Design review of a minibinder against a Bacteroidota helix-turn-helix domain protein

The target was a helix-turn-helix domain protein from Bacteroidota, possibly one domain of a longer chain: MTTKESFGEHIRALRENQKLPLRKVAAALDIDPSTLSKIERGERSANKEMLPLLADLFNESEEDLGLILMSDKVAYDLMQEENPDQILKVAEEKIKYLKNKNLQQGSLDL

The starting design was a minibinder of 65 residues: MKSRREILEELLDRVEEDYEERGYEIEERARERGRERSRETLRELSRLDRAFQRQSRILERLLAQ

The predicted pose of the binder on its target:
């Protein structure tokens, strides 16, 4: 797994390596084959509900797939800003604050 | 002798193979010309996607019968 590979590109590679047709993977996700093709090209976003299905289908780690998916989203959002490094620094402090707040309040339902 | 189901599944395979081949050709041509994200390339892919969606839905409905 490389940082140059998008989530869609990763899914396409897994499908092609196992020689599975679009329709079989799409059926496992309960979506149209054309929608899967758009996800593989990056024209449509995958959702988190697809992660366990894809992990089971491809015998991959759901955590690894989630990391790729979420890192793609974070990187795309940050690279649209002028100061991504500074935003990351502040975000780390906010994460520490939120983790402490979660421990005091239990599960958050914001 | 092939069953009705086997014939329809073979047609779906051919539709998907043709779709992927045509998509690859569009992507390859765009990459060679530096136009991977152009409106023209995206429109070509969109038209291909819509045709594929129609063909797939027809065959899937026939399979559901």
């Amino acid at each position: 797994m490389t940082t140059k590979e998008s989530f869609g590109e990763h899914i396409r590679a897994l499908r092609e390596n196992q020689k599975l047709p679009l329709r079989k993977v799409a059926a496992a996700l309960d979506i149209d084959p054309s929608t899967l093709s758009k996800i593989e090209r990056g024209e449509r976003s995958a959702n988190k509900e697809m992660l366990p299905l894809l992990a089971d289908l491809f015998n991959e780690s759901e955590e690894d797939l989630g990391l790729i998916l979420m890192s793609d989203k974070v990187a795309y959002d940050l690279m649209q800003e002028e100061n991504p490094d500074q935003i990351l620094k502040v975000a780390e402090e906010k994460i520490k604050y939120l983790k402490n707040k979660n421990l005091q309040q239990g599960s958050l339902d914001l | 002798m092939k069953s009705r189901r086997e014939i329809l599944e073979e047609l779906l395979d051919r539709v998907e193979e043709d779709y992927e081949e045509r998509g690859y050709e569009i992507e390859e041509r765009a990459r060679e010309r530096g136009r991977e994200r152009s409106r023209e390339t995206l429109r070509e892919l969109s038209r291909l996607d819509r045709a594929f969606q129609r063909q797939s839905r027809i065959l899937e409905r026939l399979l559901a019968q």

The site on the target comprised R15, L22, R23, P33, S34, S37, K38 and R41 in helices, and P21, D32 and E43 in loops, a mix of charged, polar and nonpolar side chains. The binder met it with two helices. The first lay against the target's P21 to R23 stretch and reached R12, R15, S37 and R41, while the second ran past D32 to R41. All structures and outcomes described here were computed, and none was measured in an experiment. Each mutant was made from the running best and compared with it, and all mutations were in the binder.

The first mutant changed E to V at position 16 and F to G at position 52. In the binder's first helix, E16 had rested against the target's P21 and L22 and hydrogen-bonded to the backbone of L22 and R23. In the second, F52 had covered the target's L22, P33 and S34. The modelled interaction got far weaker, and no reliable complex emerged. Valine cannot make side-chain hydrogen bonds, and glycine offers no side chain and destabilizes helices, so either mutation could have been responsible.

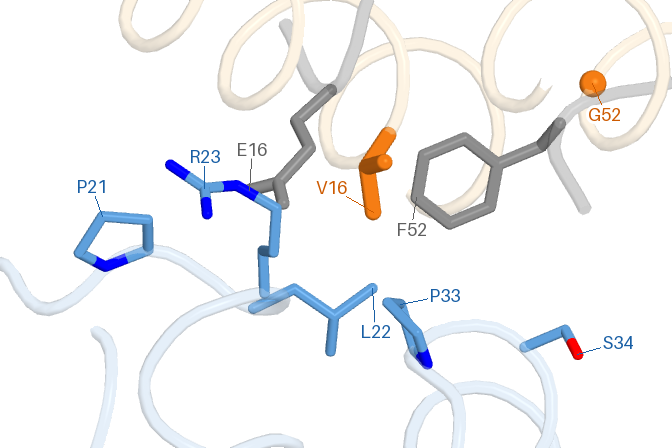
E to V at 16 and F to G at 52 are shown near the target's P21, L22, R23, P33 and S34, with old side chains gray, new ones orange and target residues blue. These views use one predicted model apiece and draw its polar contacts as dashes; the text goes by what most predictions agree on, which may be fewer bonds.

Next came D to Q at position 49 and Q to S at position 53, both in the second helix. D49 had leaned on the target's K38 and formed a salt bridge with R41, despite the like charge of E43 nearby. Q53 had hydrogen-bonded to the target's D32. By the model, this mutant was much less likely to bind, and its placement was uncertain. Removing a negative charge from a basic patch may have been costly, and serine may have been too short to reach D32.

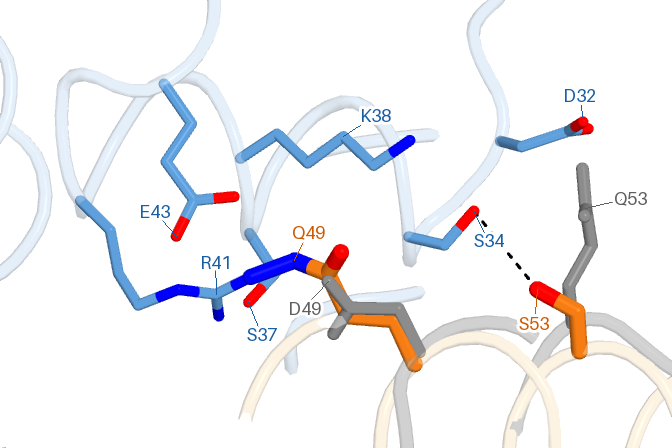
D to Q at 49 and Q to S at 53 are shown with the target's D32, S34, S37, K38, R41 and E43.

The third mutant paired F to E at position 52 with R to N at position 57, replacing the ring over the target's L22 and P33 and an arginine salt-bridged to its D32. It scored far below the running best, with no dependable pose. A carboxylate is expensive to bury against nonpolar groups, which probably hurt, although the loss of the ion pair could also have contributed.

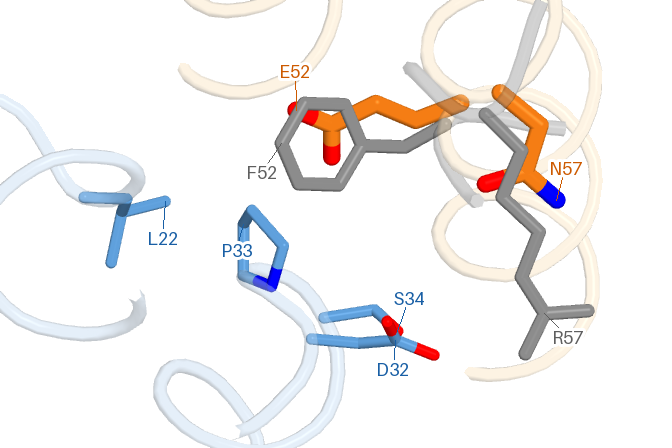
F to E at 52 and R to N at 57 are laid onto the earlier design's pose beside the target's L22, D32, P33 and S34.

Another mutant carried E to F at position 16 and L to D at position 45. The glutamate had bonded to the target's backbone at L22 and R23, and the leucine, in the second helix, had lain against the target's R41. Predicted binding fell sharply, and the model could not settle on an arrangement. Phenylalanine, like valine, could not accept those hydrogen bonds, while aspartate would have offered little nonpolar surface to R41.

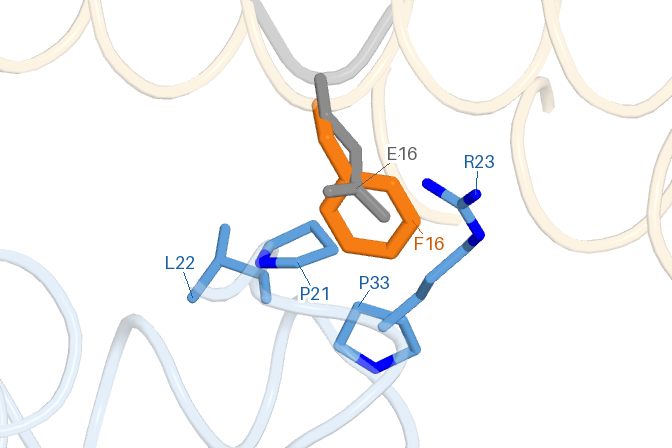
E to F at 16 is laid onto the earlier design's pose near the target's P21, L22, R23 and P33.

The fifth mutant changed Y to H at position 24 and L to W at position 45. Y24, in the first helix, had made no lasting contact with the target, whereas L45 had touched its R41. The modelled interaction got stronger, and both mutations entered the running best. H24 stayed clear of the target, and W45 took over the contact with R41. A broad aromatic ring suits arginine's flat, charged end, making tryptophan the likelier cause, though it was not tested alone.

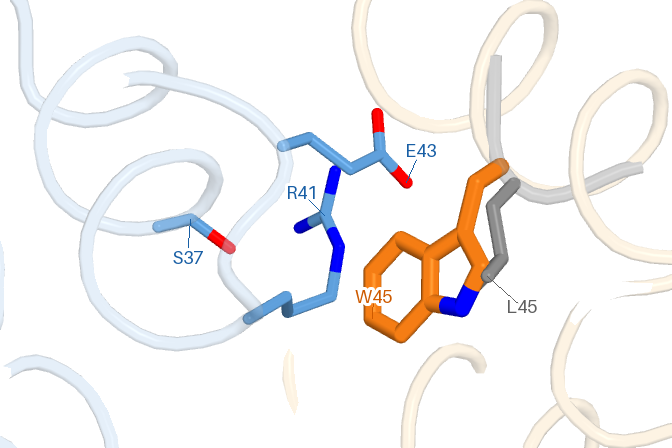
L to W at 45 is shown with the target's S37, R41 and E43.

E to D at position 20 was then combined with F to V at position 52. The binder's E20, in the first helix, had formed a salt bridge with the target's R15, touched L22 and sat near the target's similarly charged E16. F52 had spanned the target's L22, P33 and S34. The mutant scored far below the running best and could not be placed with confidence. Valine is nonpolar but short and poorly suited to helices, so it may have left that patch uncovered. The aspartate's share was unknown.

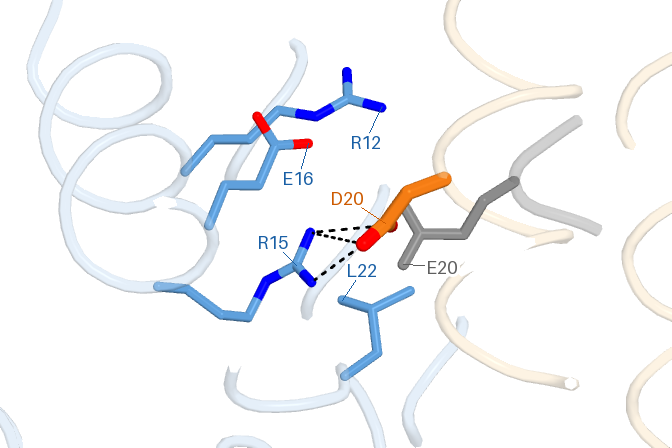
E to D at 20 is shown with the target's R12, R15, E16 and L22.

The seventh mutant changed R to K at position 37, in the binder's loop, and E to M at position 60, in its second helix. R37 had only grazed the target's R41, and E60 its R23. This design was more likely to bind, by the model, and became the running best with both mutations. K37 made no persistent contact, but M60 settled against the target's P33. Elsewhere, the binder's E9 gained a salt bridge with the target's R23, and its E20 left L22. Methionine plausibly helped by extending the nonpolar cover over the proline.

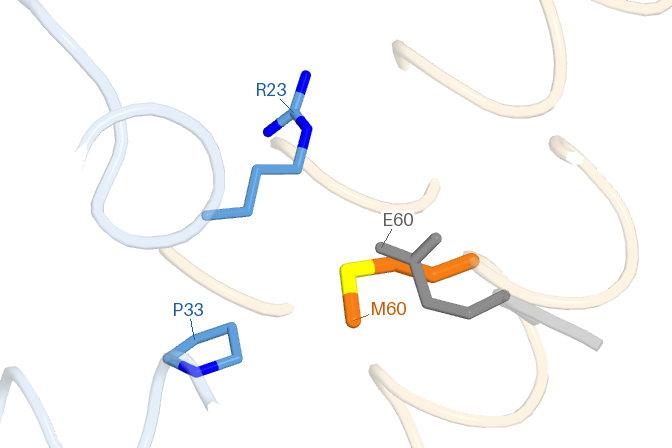
E to M at 60 is shown with the target's R23 and P33.

Y to Q at position 19 came with E to R at position 27, both in the first helix. Y19 had lain against the target's L22 and S37 and hydrogen-bonded to S37 and R41, while E27 had by then only brushed the target's R12 and R41. The modelled interaction got weaker. Q19 kept just the bond to S37, and R27 brought positive charge close to the target's R12. Other contacts shifted, with the binder's Q53 moving from D32 to S34 and its E20 pairing with R12. Lost ring packing and charge repulsion were both reasonable explanations.

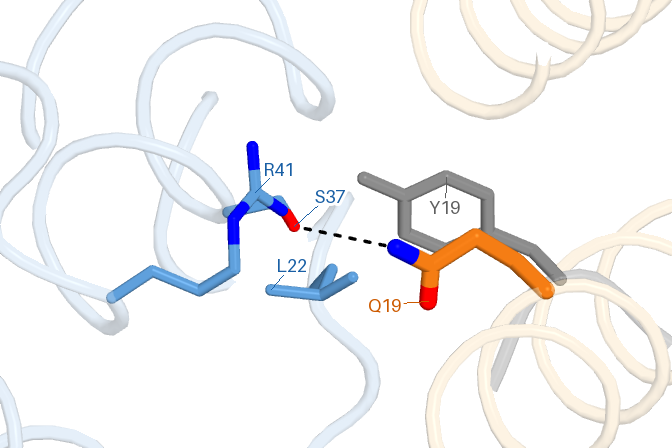
Y to Q at 19 is shown with the target's L22, S37 and R41.

The ninth mutant had E to Q at position 9 and F to N at position 52. E9, in the first helix, had paired with the target's R23, and F52 had covered its L22, P33 and S34. The model rated it much less likely to bind and gave no trustworthy complex. A small polar amide seemed a poor match for leucine and proline, although the neutralized glutamate could not be ruled out.

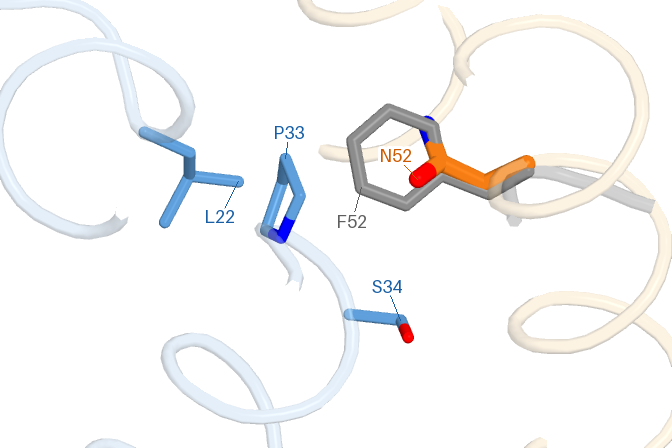
F to N at 52 is laid onto the earlier design's pose beside the target's L22, P33 and S34.

L to S at position 12 and F to Q at position 52 followed. The binder's L12, in the first helix, had rested on the target's R23, and F52 on the patch around P33. The score dropped far below that of the running best, leaving the pose unresolved. Both mutations exchanged nonpolar surface for polar groups, which probably undermined the packing of both helices against the target.

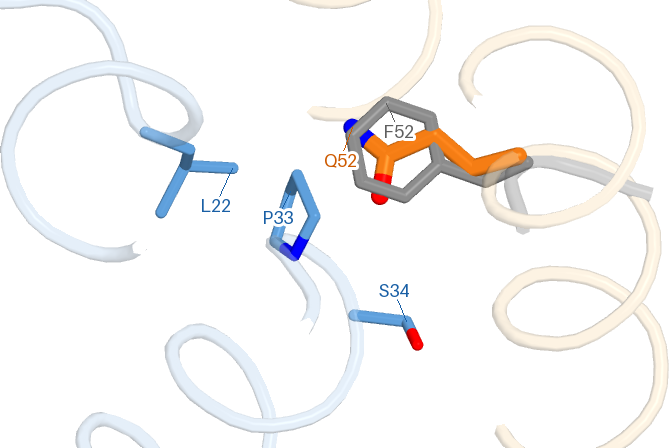
F to Q at 52 is laid onto the earlier design's pose beside the target's L22, P33 and S34.

The eleventh mutant changed E to K at position 20 and F to L at position 52, replacing the partner of the target's R15 and the ring over its L22, P33 and S34. Predicted binding was about unchanged, and the running best was retained. K20 had no stable contact, while L52 still lay on P33 and S34 but missed L22. Leucine apparently supplied enough nonpolar bulk and reach where valine may not have, and the salt bridge to R15 looked dispensable.

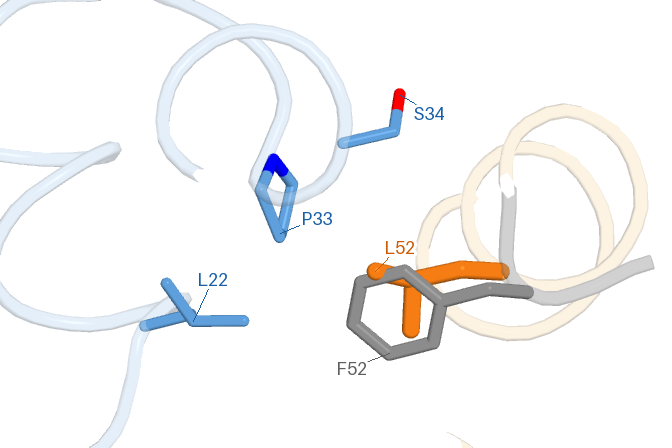
F to L at 52 is shown with the target's L22, P33 and S34.

D to E at position 13 was tried with F to K at position 52. D13, in the first helix, had formed a salt bridge with the target's R23, and F52 had shielded its L22 and P33. The modelled interaction became far weaker, with no credible pose. Lysine has a long hydrocarbon stem, but its charged tip probably fitted this patch badly. Lengthening the acid may have added to the loss.

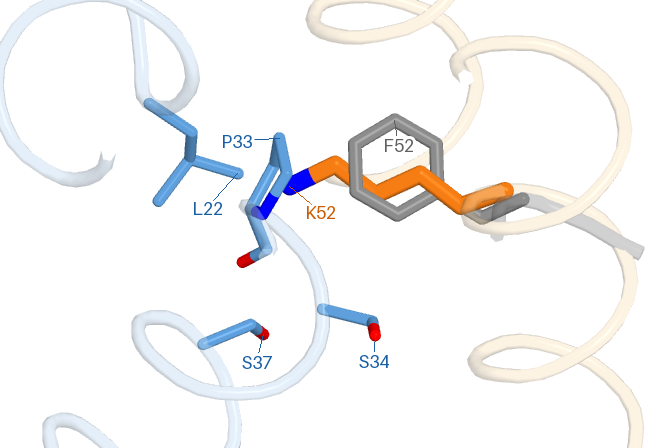
F to K at 52 is laid onto the earlier design's pose beside the target's L22, P33, S34 and S37.

The thirteenth mutant changed L to Y at position 12 and D to E at position 13, where the leucine had touched the target's R23 and the aspartate had paired with it. It scored below the running best. Y12 still contacted R23, but E13 made no consistent contact, and the binder's E16 shifted onto R23, giving up the target's P21 and L22, including the backbone bond. The larger side chains may have disturbed a close fit. Because this mutant also carried E13 and suffered less, K52 probably explained much of the preceding loss.

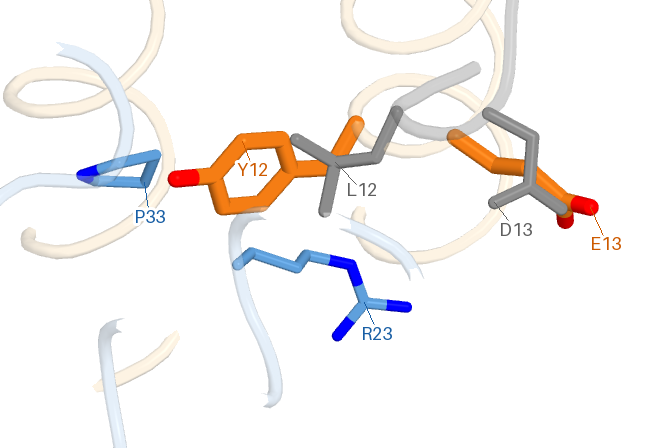
L to Y at 12 and D to E at 13 are shown with the target's R23 and P33.

L to H at position 42 was paired with M to D at position 60, both in the second helix. L42 had scarcely reached the target's E43, and M60 had rested on its P33. By the model, the mutant was less likely to bind. H42 remained marginal, D60 lost hold of the target, and the links from the binder's E9 to R23 and Q53 to D32 disappeared, although E20 returned to L22. This supported the inference that position 60 favored a nonpolar side chain over an acid.

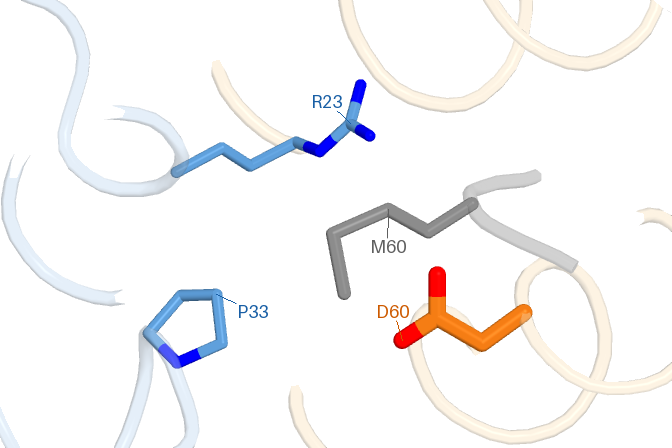
M to D at 60 is shown with the target's R23 and P33.

The fifteenth mutant changed L to E at position 42 and R to Q at position 57. L42 had sat at the fringe near the target's E43, and R57 had been salt-bridged to its D32. The result scored level with the running best and was not adopted. E42 stayed off the target, Q57 hydrogen-bonded to D32, and the binder's E16 lost a salt bridge it had acquired with R23. A long neutral donor seemed sufficient at 57, which pointed toward E52 in the earlier pairing with N57.

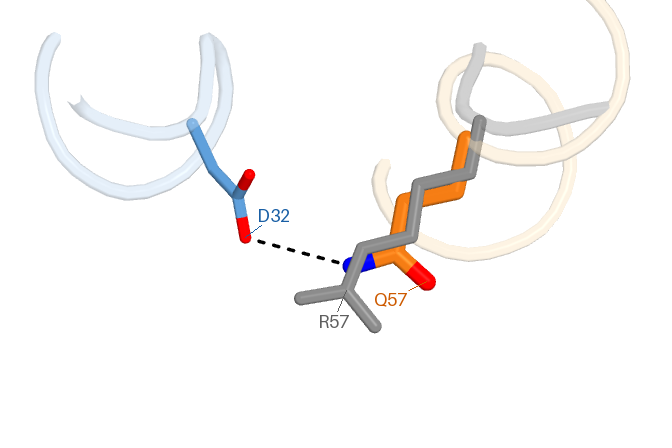
R to Q at 57 is shown with the target's D32.

E to L at position 20 was combined with E to D at position 27. E20 had paired with the target's R15 while lying near the target's E16, and E27 had only skimmed its R12 and R41. The modelled interaction got stronger, and both mutations were kept. L20 lightly touched the target's L22, D27 made no lasting contact, and the binder's E9 and E16 both lost their salt bridges with R23. These contacts did not readily explain the gain. Relief of acid-to-acid repulsion was possible, but K20 had also removed it, with no net benefit in its own pairing.

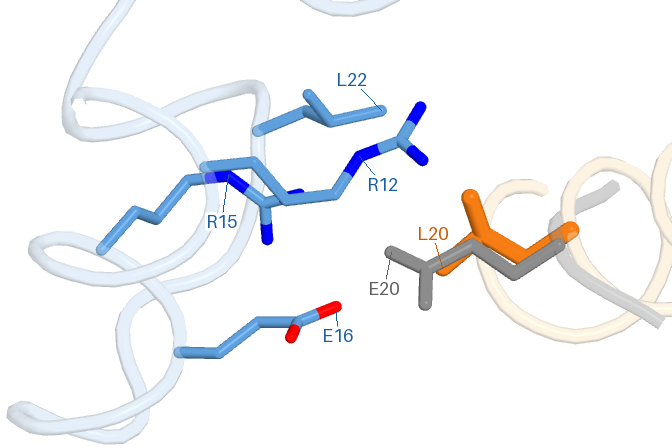
E to L at 20 is shown with the target's R12, R15, E16 and L22.

That mutant was the overall best, carrying L20, H24, D27, K37, W45 and M60. It scored far above the starting design and had a confidently predicted interface.

Its sequence was: MKSRREILEELLDRVEEDYLERGHEIDERARERGREKSRETLREWSRLDRAFQRQSRILMRLLAQ

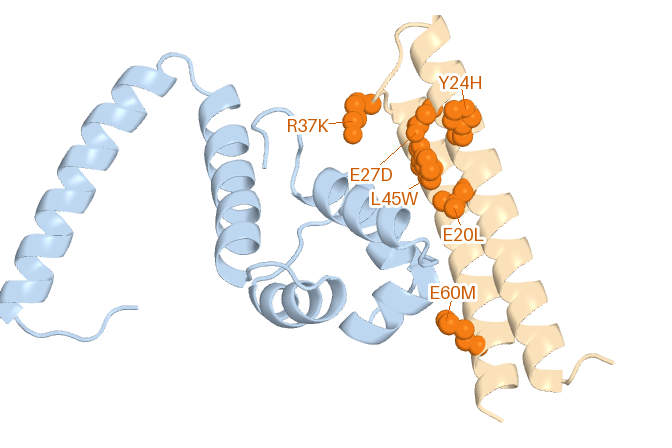
The whole final complex is shown with the target pale blue, the binder pale orange and the side chains that differ from the start as orange spheres.

Because mutations came in pairs, the preferences of individual positions remained inferences. The predictions favored a sizeable nonpolar side chain at binder position 52, phenylalanine or leucine, over the target's P33 and S34, with methionine at 60 extending the cover on P33. Around the target's R41 they favored tryptophan at 45, aspartate at 49 and tyrosine at 19, whose ring also reached L22. Along the target's P21 to R23 stretch they favored keeping leucine at 12, aspartate at 13 and glutamate at 16 for its bond to the backbone. The target's D32 was served by glutamine at 53 and arginine or glutamine at 57, while the salt bridges from binder positions 9 and 20 appeared optional.

The predictions argued most consistently against glycine, valine, or polar and charged residues at 52. They also disfavored mutants with nonpolar replacements at 16, acids at 45 or 60, a longer acid at 13, a neutralized 49 together with a shortened 53, or a lost ring at 19 together with a positive charge at 27 facing the target's R12.